# Side chains at the interface of a minibinder and a conserved Enterobacterales protein

The target is a conserved protein from Enterobacterales, possibly a single domain of it. The site is a patch of beta strands and neighboring loops, mixing hydrophobic side chains, exposed backbone and positive charges.

Target sequence: MKKVLIAGFISLAAGAFSFSAHAQQGGWNTNLTGPSFQYKGALASSPALLPPSGLGVTAAQSVTVIYWRYQLKSPAPIDLAVKLCAANRCVNLDGASGQTYGLQGVPANSEFRMLFYVPGSGRMVTSVDVASNEISVNYK

The starting binder, a helical miniprotein of 68 residues: MIEKFKRFFDKKAQAGEKDPDGLLKYGKKLMKEADEEEKAALKEQTRLVALFLLNEEEFNEFMKRFNQ

Modelled complex:
């Protein structure tokens, strides 16, 4: 009885593990325009990058890797700094596209933002206009 | 108010300084001076600047103190 009961419990729990792992994986993509800014020394933010409505992504799911891309309407200023941020953590973005694990473990339904900054002061000759901010958030 | 805060941030960033205490003190000073319509925008700008400058642990502590 005890040996059979222990094996029975473990078998039932193992079955639950199987379909729990299957149910955890997924991804979402969002692409939004903005910001536009013309002054150095001012921090500028994209709109909130959120999961499309109706997907059922929850805080119980955790980010694994994010594929990111942003496009500017004009060439980037040489010292443009860009970060991808969740609620309380950011990662530096090198170049105009890439992937990051630096937000691993944040809730999959987080509000993400791209933050843009050009060091210095004064008005730029050409504004920085962000045509596209795209993220593909993978989660488990 | 937001423009004053942005200039303060830029001066710190140019100097290569992470000064959470200074950022906190100045953010709270401007909040005290802002009218009600400006306060929401100023809170958001302060949050974004702190988020940009600080690591996760520093940011969490900053926001805790800022909201006190």
């Amino acid at each position: 009885m005890k040996k059979v009961l222990i094996a029975g419990f473990i078998s039932l729990a193992a079955g639950a593990f199987s379909f729990s792992a299957h149910a955890q994986q997924g991804g979402w993509n969002t692409n939004l325009t903005g910001p536009s800014f013309q002054y150095k020394g001012a921090l500028a933010s994209s709109p909130a990058l959120l999961p499309p409505s109706g997907l059922g992504v929850t805080a119980a799911q955790s980010v694994t890797v994010i594929y990111w891309r942003y496009q500017l309407k004009s060439p980037a200023p040489i010292d443009l700094a860009v970060k991808l941020c969740a609620a309380n953590r950011c990662v530096n973005l090198d170049g105009a596209s890439g992937q990051t694990y630096g937000l691993q473990g944040v809730p999959a339904n987080s509000e993400f933002r791209m933050l843009f900054y050009v060091p210095g002061s004064g008005r730029m000759v050409t504004s920085v206009d962000v045509a596209s901010n795209e993220i593909s958030v993978n989660y488990k | 108010m937001i423009e004053k805060f942005k200039r303060f941030f830029d001066k710190k960033a140019q100097a290569g300084e992470k000064d959470p205490d200074g950022l906190l003190k100045y953010g709270k000073k401007l909040m005290k001076e802002a009218d009600e319509e400006e306060k929401a925008a100023l809170k958001e700008q302060t949050r974004l600047v702190a988020l940009f400058l600080l690591n996760e642990e520093e940011f969490n502590e900053f926001m805790k103190r800022f909201n006190q």

All structures and binding outcomes here are computed predictions, and none comes from an experiment. Each step mutates the parent, meaning the best binder so far, and its mutations are kept only if the variant becomes the new parent.

## The strand face and the binder's scaffold

Step 1 is Leu51Gly + Phe52Ile, both in helix 3. Leu51 rests against the target's Cys85, Asn88, Arg89 and Cys90, while Phe52 sits among target Leu43, Lys83, Leu115 and Tyr117. The binder with these mutations is predicted to underperform the parent by a wide margin. It cannot be placed reliably on the target. A likely reason is lost hydrophobic bulk, and glycine may also loosen the helix.

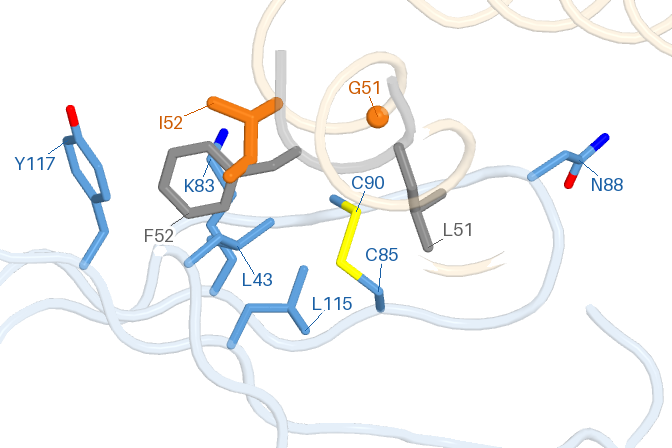
Leu51Gly + Phe52Ile, with old side chains gray, new ones orange, and target residues including Leu43, Cys85 and Tyr117 blue. Here and below, any dashes link polar atoms that lie close in one sampled model; the text follows the consensus of the predictions, so the two can differ.

Step 2 is Phe5Leu + Asp35Pro, in helix 1 and a loop, where neither residue keeps contact with the target. Predicted affinity rises, and this variant becomes the parent. The new residues also stay off the target, but binder Lys6 now meets target Ala42, Asp10 engages target Tyr117 more closely, and Gln14 leaves target Gly120. The benefit may be indirect, through a stiffer loop or a repacked helix.

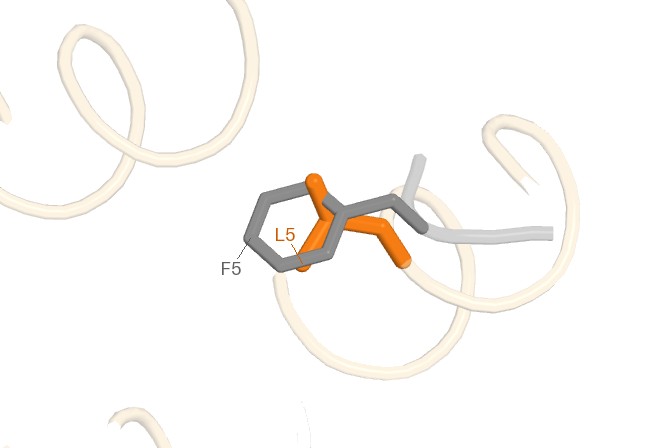
Phe5Leu, with no target residue near enough to draw.

## Helix 1 and the surface around target Tyr117

Step 3 is Phe9Tyr + Val49Ile. Phe9 lies against target Leu43 and Tyr117, and Val49 in helix 3 grazes that same leucine. As modelled, the variant engages the target less strongly than the parent. Ile49 remains peripheral, while Tyr9 keeps target Tyr117 but loses Leu43. The added hydroxyl may suit this hydrophobic spot poorly.

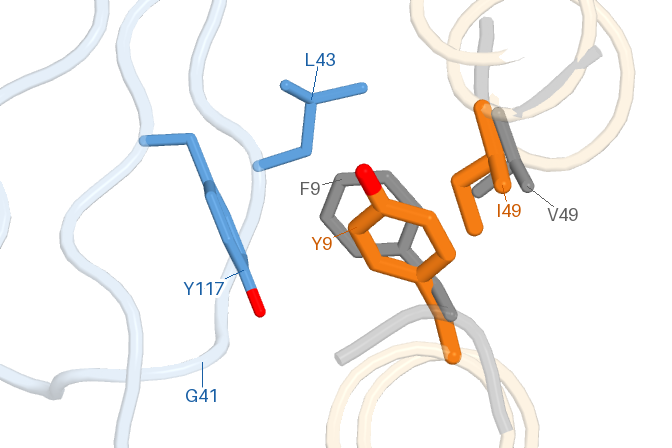
Phe9Tyr + Val49Ile beside target Gly41, Leu43 and Tyr117.

Step 4, Lys6Arg + Phe9Tyr, pairs the same ring change with a mutation of the lysine touching target Ala42. Versus the parent, this is expected to be the weaker binder. Arg6 adds contact with target Gly41 and a hydrogen bond to the Lys40 backbone, but Tyr9 now only brushes target Tyr117. Tyrosine is the common suspect in both steps, although neither isolates it.

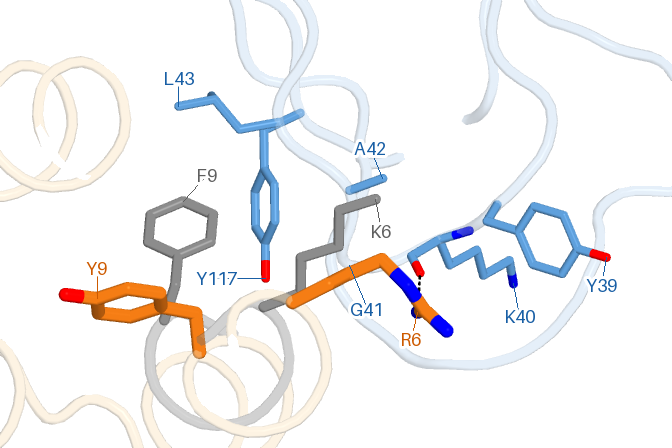
Lys6Arg + Phe9Tyr with target Lys40, Gly41, Ala42, Leu43 and Tyr117.

Step 5 is Gln14Ile + Phe52Leu. Gln14 touches target Pro119, and Phe52 spans the patch from target Leu43 to Tyr117. With these installed, the binder is predicted to be far inferior. Ile14 finds no lasting partner. Leu52 retains target Leu43, Lys83 and Leu115 but misses Tyr117, suggesting that this patch needs the reach of an aromatic ring.

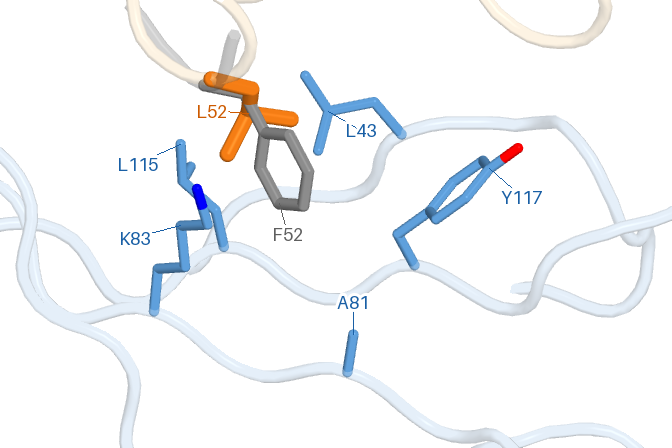
Phe52Leu among target Leu43, Lys83, Leu115 and Tyr117.

## Helix 4, the target's Asn88 loop and other contacts

Step 6 is Arg47Glu + Glu56Leu. Arg47 in helix 3 sits near the like charge of target Arg113, while Glu56 in helix 4 touches target Asn88 and forms a salt bridge with Arg89. The resulting binder is predicted to underperform the parent. Glu47 gains no stable contact, Leu56 keeps only Asn88, and binder Asn60 lets go of that residue. Losses along this loop probably outweigh any relief of charge repulsion.

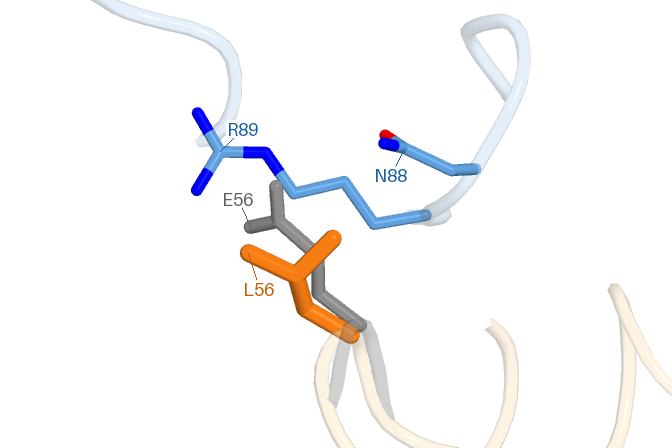
Glu56Leu next to target Asn88 and Arg89.

Step 7, Glu56Ser + Asn60Asp, changes the bridging glutamate and an asparagine that hydrogen bonds to target Asn88. Computed affinity stays about level, and the parent is retained. Ser56 touches target Asn88 and Arg89 without a salt bridge, and Asp60 preserves the hydrogen bond. The bridge is evidently dispensable here, perhaps because Asp60 keeps a negative charge nearby.

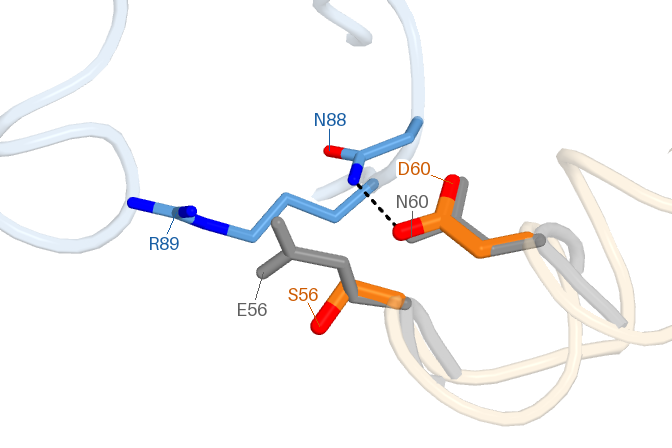
Glu56Ser + Asn60Asp facing target Asn88 and Arg89.

Step 8 is Asp10Trp + Glu56His. Asp10 in helix 1 touches target Gly41 and hydrogen bonds to Tyr117 and the Gly120 backbone, and Glu56 pairs with target Arg89. The modelled variant engages the target much less strongly. Trp10 keeps target Gly41 and Gly120 but loses Tyr117, binder Phe9 slips off target Leu43, and His56 forms no salt bridge. Replacing both acids with rings plausibly disrupts polar contacts at both ends of the site.

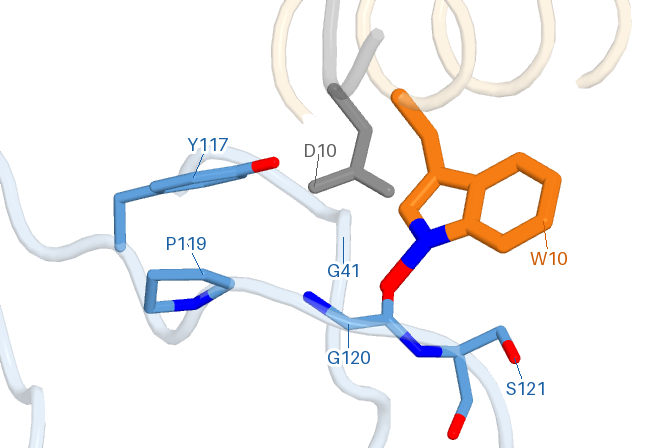
Asp10Trp near target Gly41, Tyr117 and Gly120.

Step 9 is Lys6Arg + Val49Ser, at residues that touch target Ala42 and skim target Leu43, respectively. The variant is expected to bind about as well as the parent, which stays. Arg6 extends to target Gly41, and Ser49 is as marginal as the valine. Unless the effects cancel, neither mutation seems to matter much here.

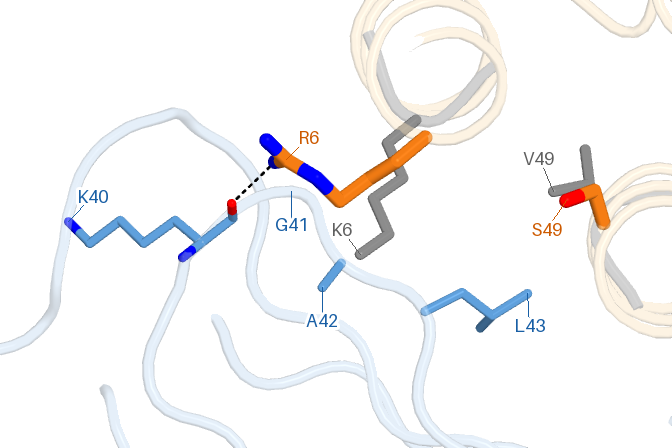
Lys6Arg + Val49Ser alongside target Gly41, Ala42 and Leu43.

Step 10, Arg47Leu + Glu56Trp, replaces the arginine near target Arg113 and the glutamate paired with target Arg89. With these in place, the prediction is a greatly inferior binder. Leu47 holds no contact, and Trp56 lies against target Asn88 and Arg89. Binder Glu44 gains a salt bridge to target Arg113, but Asp10 loses part of its contact with target Tyr117, and Gln45 loses its hydrogen bond to target Leu43. The bulky indole may shift how the binder sits.

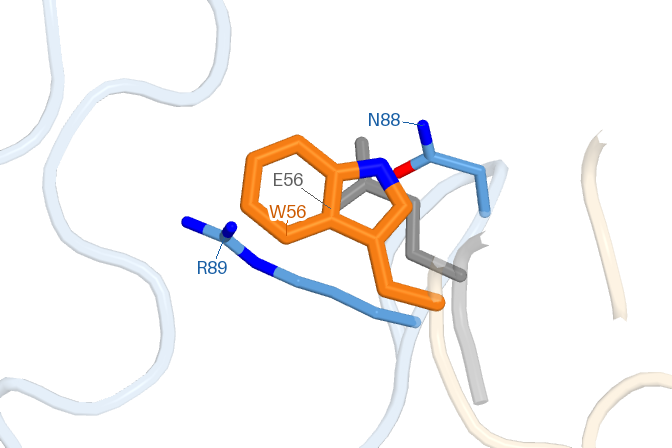
Glu56Trp beside target Asn88 and Arg89.

Step 11 is Phe52Asp + Glu56Gln, changing the ring on the strand face and the acid opposite target Arg89. This binder is predicted to fall far short of the parent. No dependable binding geometry emerges, so new contacts cannot be read. Burying a carboxylate beside the target's leucines is probably costly, and glutamine lacks the charge for a salt bridge.

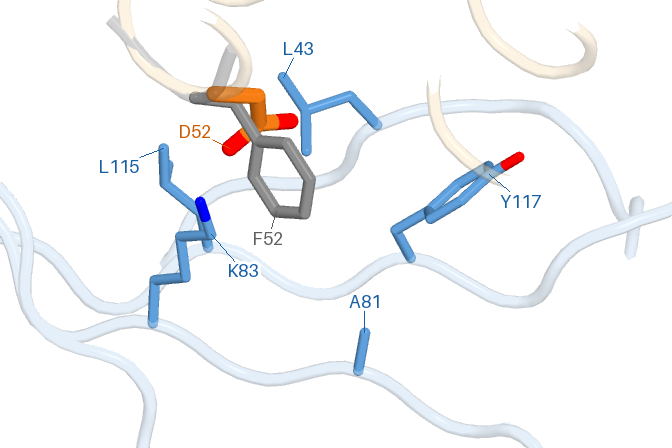
Phe52Asp, overlaid on the parent's pose, with target Leu43, Lys83, Leu115 and Tyr117.

## The target loops around Ala42 and Asn88

Step 12 is Lys6Arg + Phe59Tyr. Lys6 contacts target Ala42, and Phe59 in helix 4 leans on target Asn88. Predicted affinity rises, making this the parent. Arg6 again adds target Gly41, while Tyr59 keeps the Asn88 contact. A hydroxyl may suit this polar loop, and step 9 hints that arginine alone is insufficient, but the contacts do not clearly explain the gain.

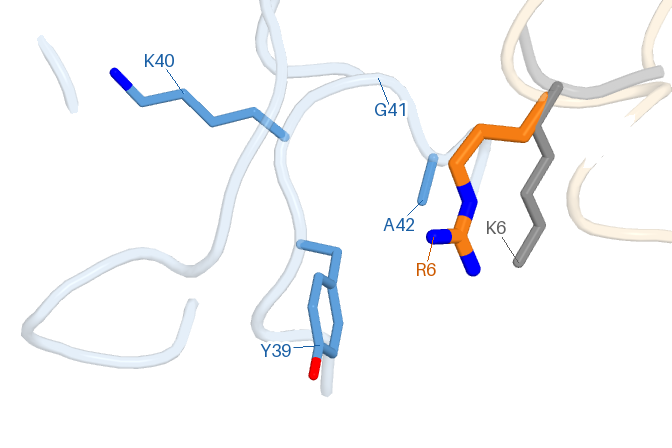
Lys6Arg against the target stretch from Tyr39 to Ala42.

Step 13, Arg6Lys + Glu56Ser, exchanges the arginine on target Gly41 and Ala42 along with the glutamate bridging to target Arg89. In the prediction, the variant engages the target less strongly. Lys6 reaches only Ala42, Ser56 touches its loop without a salt bridge, and binder Asp10 loses packing against target Gly120. Unlike in step 7, no Asp60 replaces the missing charge, which may contribute.

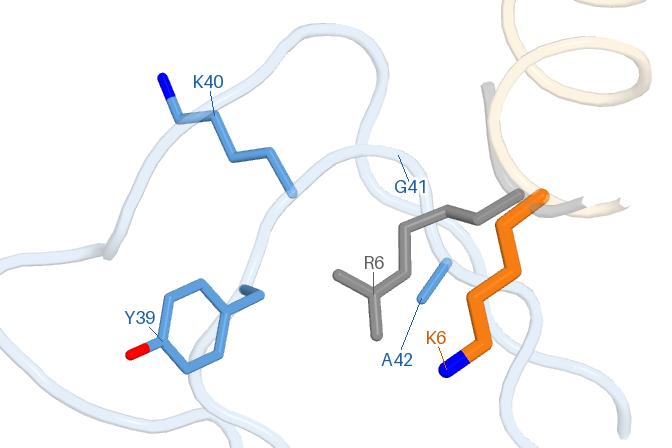
Arg6Lys with target Tyr39, Lys40, Gly41 and Ala42.

Step 14 is Glu56His + Asn60Leu, at the partners of target Arg89 and Asn88. Versus the parent, it is expected to be a much weaker binder. His56 hydrogen bonds to the Asn88 backbone but forms no salt bridge, and Leu60 touches Asn88 without hydrogen bonding. Merely covering this loop seems a poor substitute for matching its polar side chains.

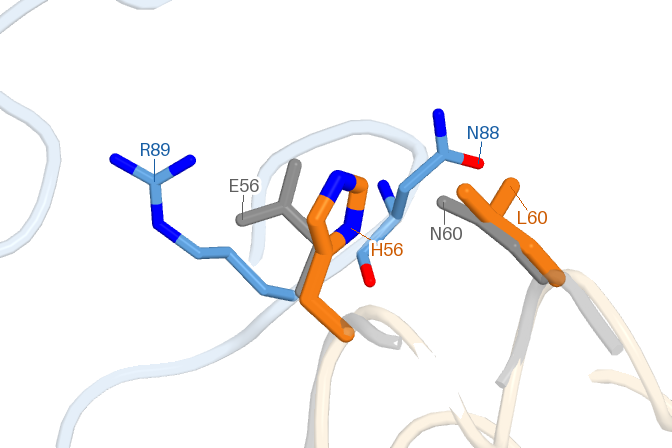
Glu56His + Asn60Leu opposite target Asn88 and Arg89.

## The strand face and its rim

Step 15 is Arg6His + Phe52Trp. Arg6 lies along target Gly41 and Ala42, and Phe52 contacts target Leu43, Lys83, Leu115 and Tyr117. The binder with this pair is predicted to outbind the parent and takes its place. Trp52 keeps those partners and the backbone hydrogen bond to Lys83, while adding target Ala81 and Val82. His6 touches target Ala42 and Leu43 and hydrogen bonds to the Leu43 backbone. Both the broader ring and the new bond could contribute.

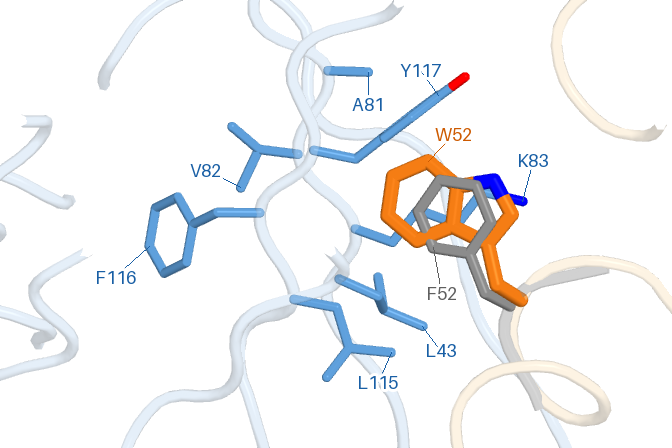
Phe52Trp among target Leu43, Ala81, Val82, Lys83, Leu115 and Tyr117.

Step 16 is Glu56Phe + Tyr59Arg. Both old residues touch target Asn88, and Glu56 also pairs with target Arg89. Computed affinity falls. Phe56 keeps only Asn88 and binder Trp52 loses target Val82, although Arg59 hydrogen bonds to the target's Ala87 backbone and binder Glu44 pairs with target Arg113. Removing an acid and adding a base near Arg89 is probably unfavorable.

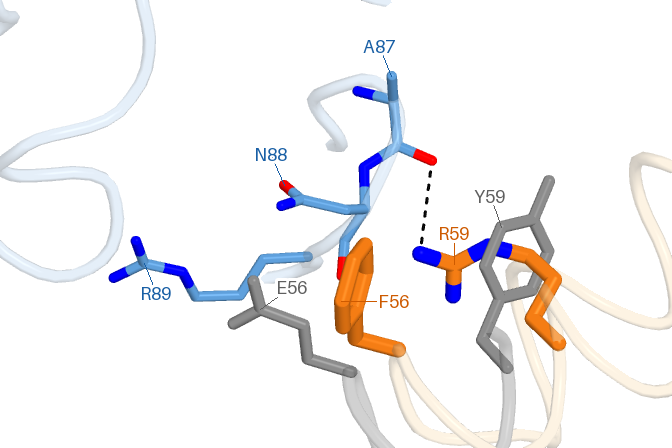
Glu56Phe + Tyr59Arg by target Ala87, Asn88 and Arg89.

Step 17 is Asp10Thr + Glu44Tyr. Asp10 hydrogen bonds to target Tyr117 and Gly120, while Glu44 in helix 3 only skims target Arg113. The variant is modelled as engaging the target far less strongly. Thr10 bonds to target Gly41 and Tyr117 but loses Gly120, and binder His6 loses its bond to target Leu43. Tyr44 does hydrogen bond to Arg113, which apparently cannot offset the disturbance along helix 1.

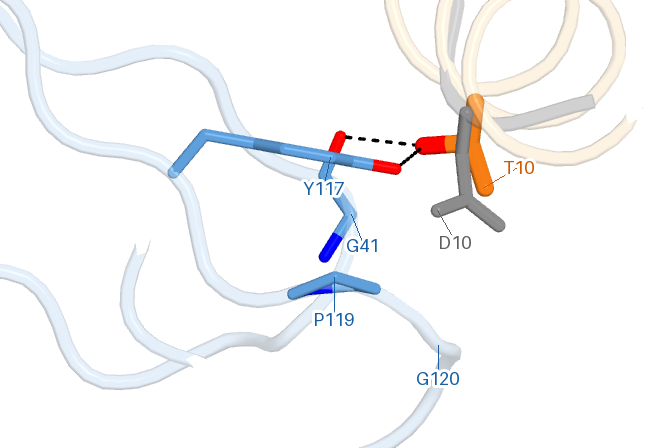
Asp10Thr with target Gly41, Tyr117, Pro119 and Gly120.

Step 18 is Phe9Asp + Leu51Val. Phe9 covers target Leu43 and Tyr117, and Leu51 meets target Cys85, Asn88 and Cys90. Against the parent, this is predicted to be by far the weaker binder. Asp9 has no stable partner, Val51 trades target Cys85 for Arg89, and binder His6 leaves target Leu43. New hydrogen bonds from binder Arg47 and Tyr59 to the target's Ala87 backbone seem unable to replace the lost hydrophobic packing.

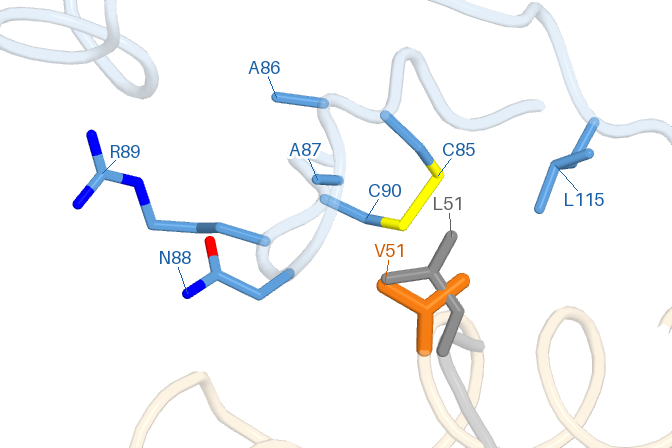
Leu51Val near target Cys85, Asn88, Arg89 and Cys90.

Step 19, Asp10Tyr + Tyr59Ser, changes the aspartate linking target Tyr117 and Gly120 and the ring resting on target Asn88. With these installed, the binder is expected to be inferior. Tyr10 touches target Gly41, Tyr117 and Ser121 without the aspartate's hydrogen bonds, and Ser59 scarcely reaches Asn88. Binder Trp52 also loses target Val82. Any of these losses could underlie the decline.

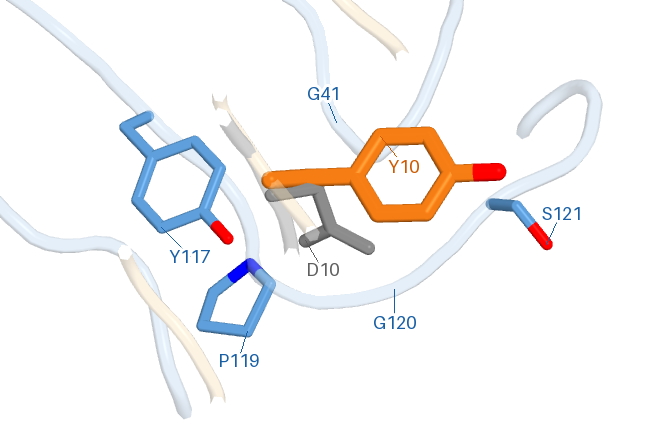
Asp10Tyr beside target Gly41, Tyr117, Gly120 and Ser121.

## The interface as a whole

The best design is the step 15 variant, predicted to bind far better than the start. It carries Phe5Leu + Lys6His + Asp35Pro + Phe52Trp + Phe59Tyr.

Its sequence: MIEKLHRFFDKKAQAGEKDPDGLLKYGKKLMKEAPEEEKAALKEQTRLVALWLLNEEEYNEFMKRFNQ

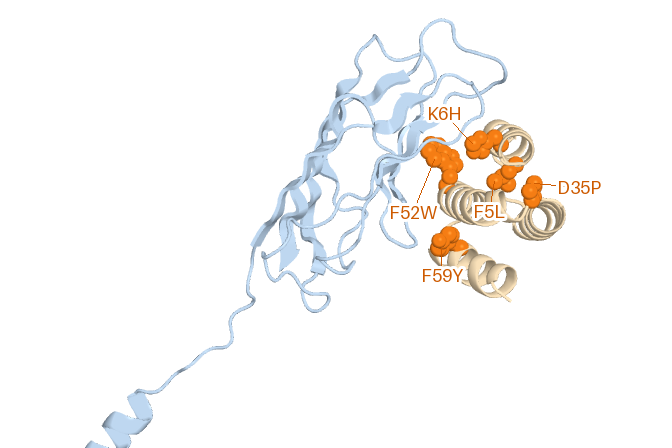
The whole final complex, with the target pale blue, the binder pale orange and side chains that differ from the start as orange spheres.

Because the mutations come in pairs, preferences at single positions are inferences. At the center, the predictions favor a large aromatic at binder position 52, with tryptophan reaching the most of the strand face, supported by Phe9 and Leu51. Around this hydrophobic core they favor polar partners: Asp10 for target Tyr117 and Gly120, and His6 for the target's Leu43 backbone. Away from the interface, Leu5 and Pro35 are favored as a pair.

Opposite target Asn88 and Arg89, the predictions favor an aromatic at binder position 59, a hydrogen bonding side chain at 60, and a negative charge, supplied by Glu56 or possibly Asp60. They argue against shrinking or charging the hydrophobic core, tyrosine at 9, replacing Asp10, and hydrophobic or bulky residues at 56, even when a variant gains contacts elsewhere.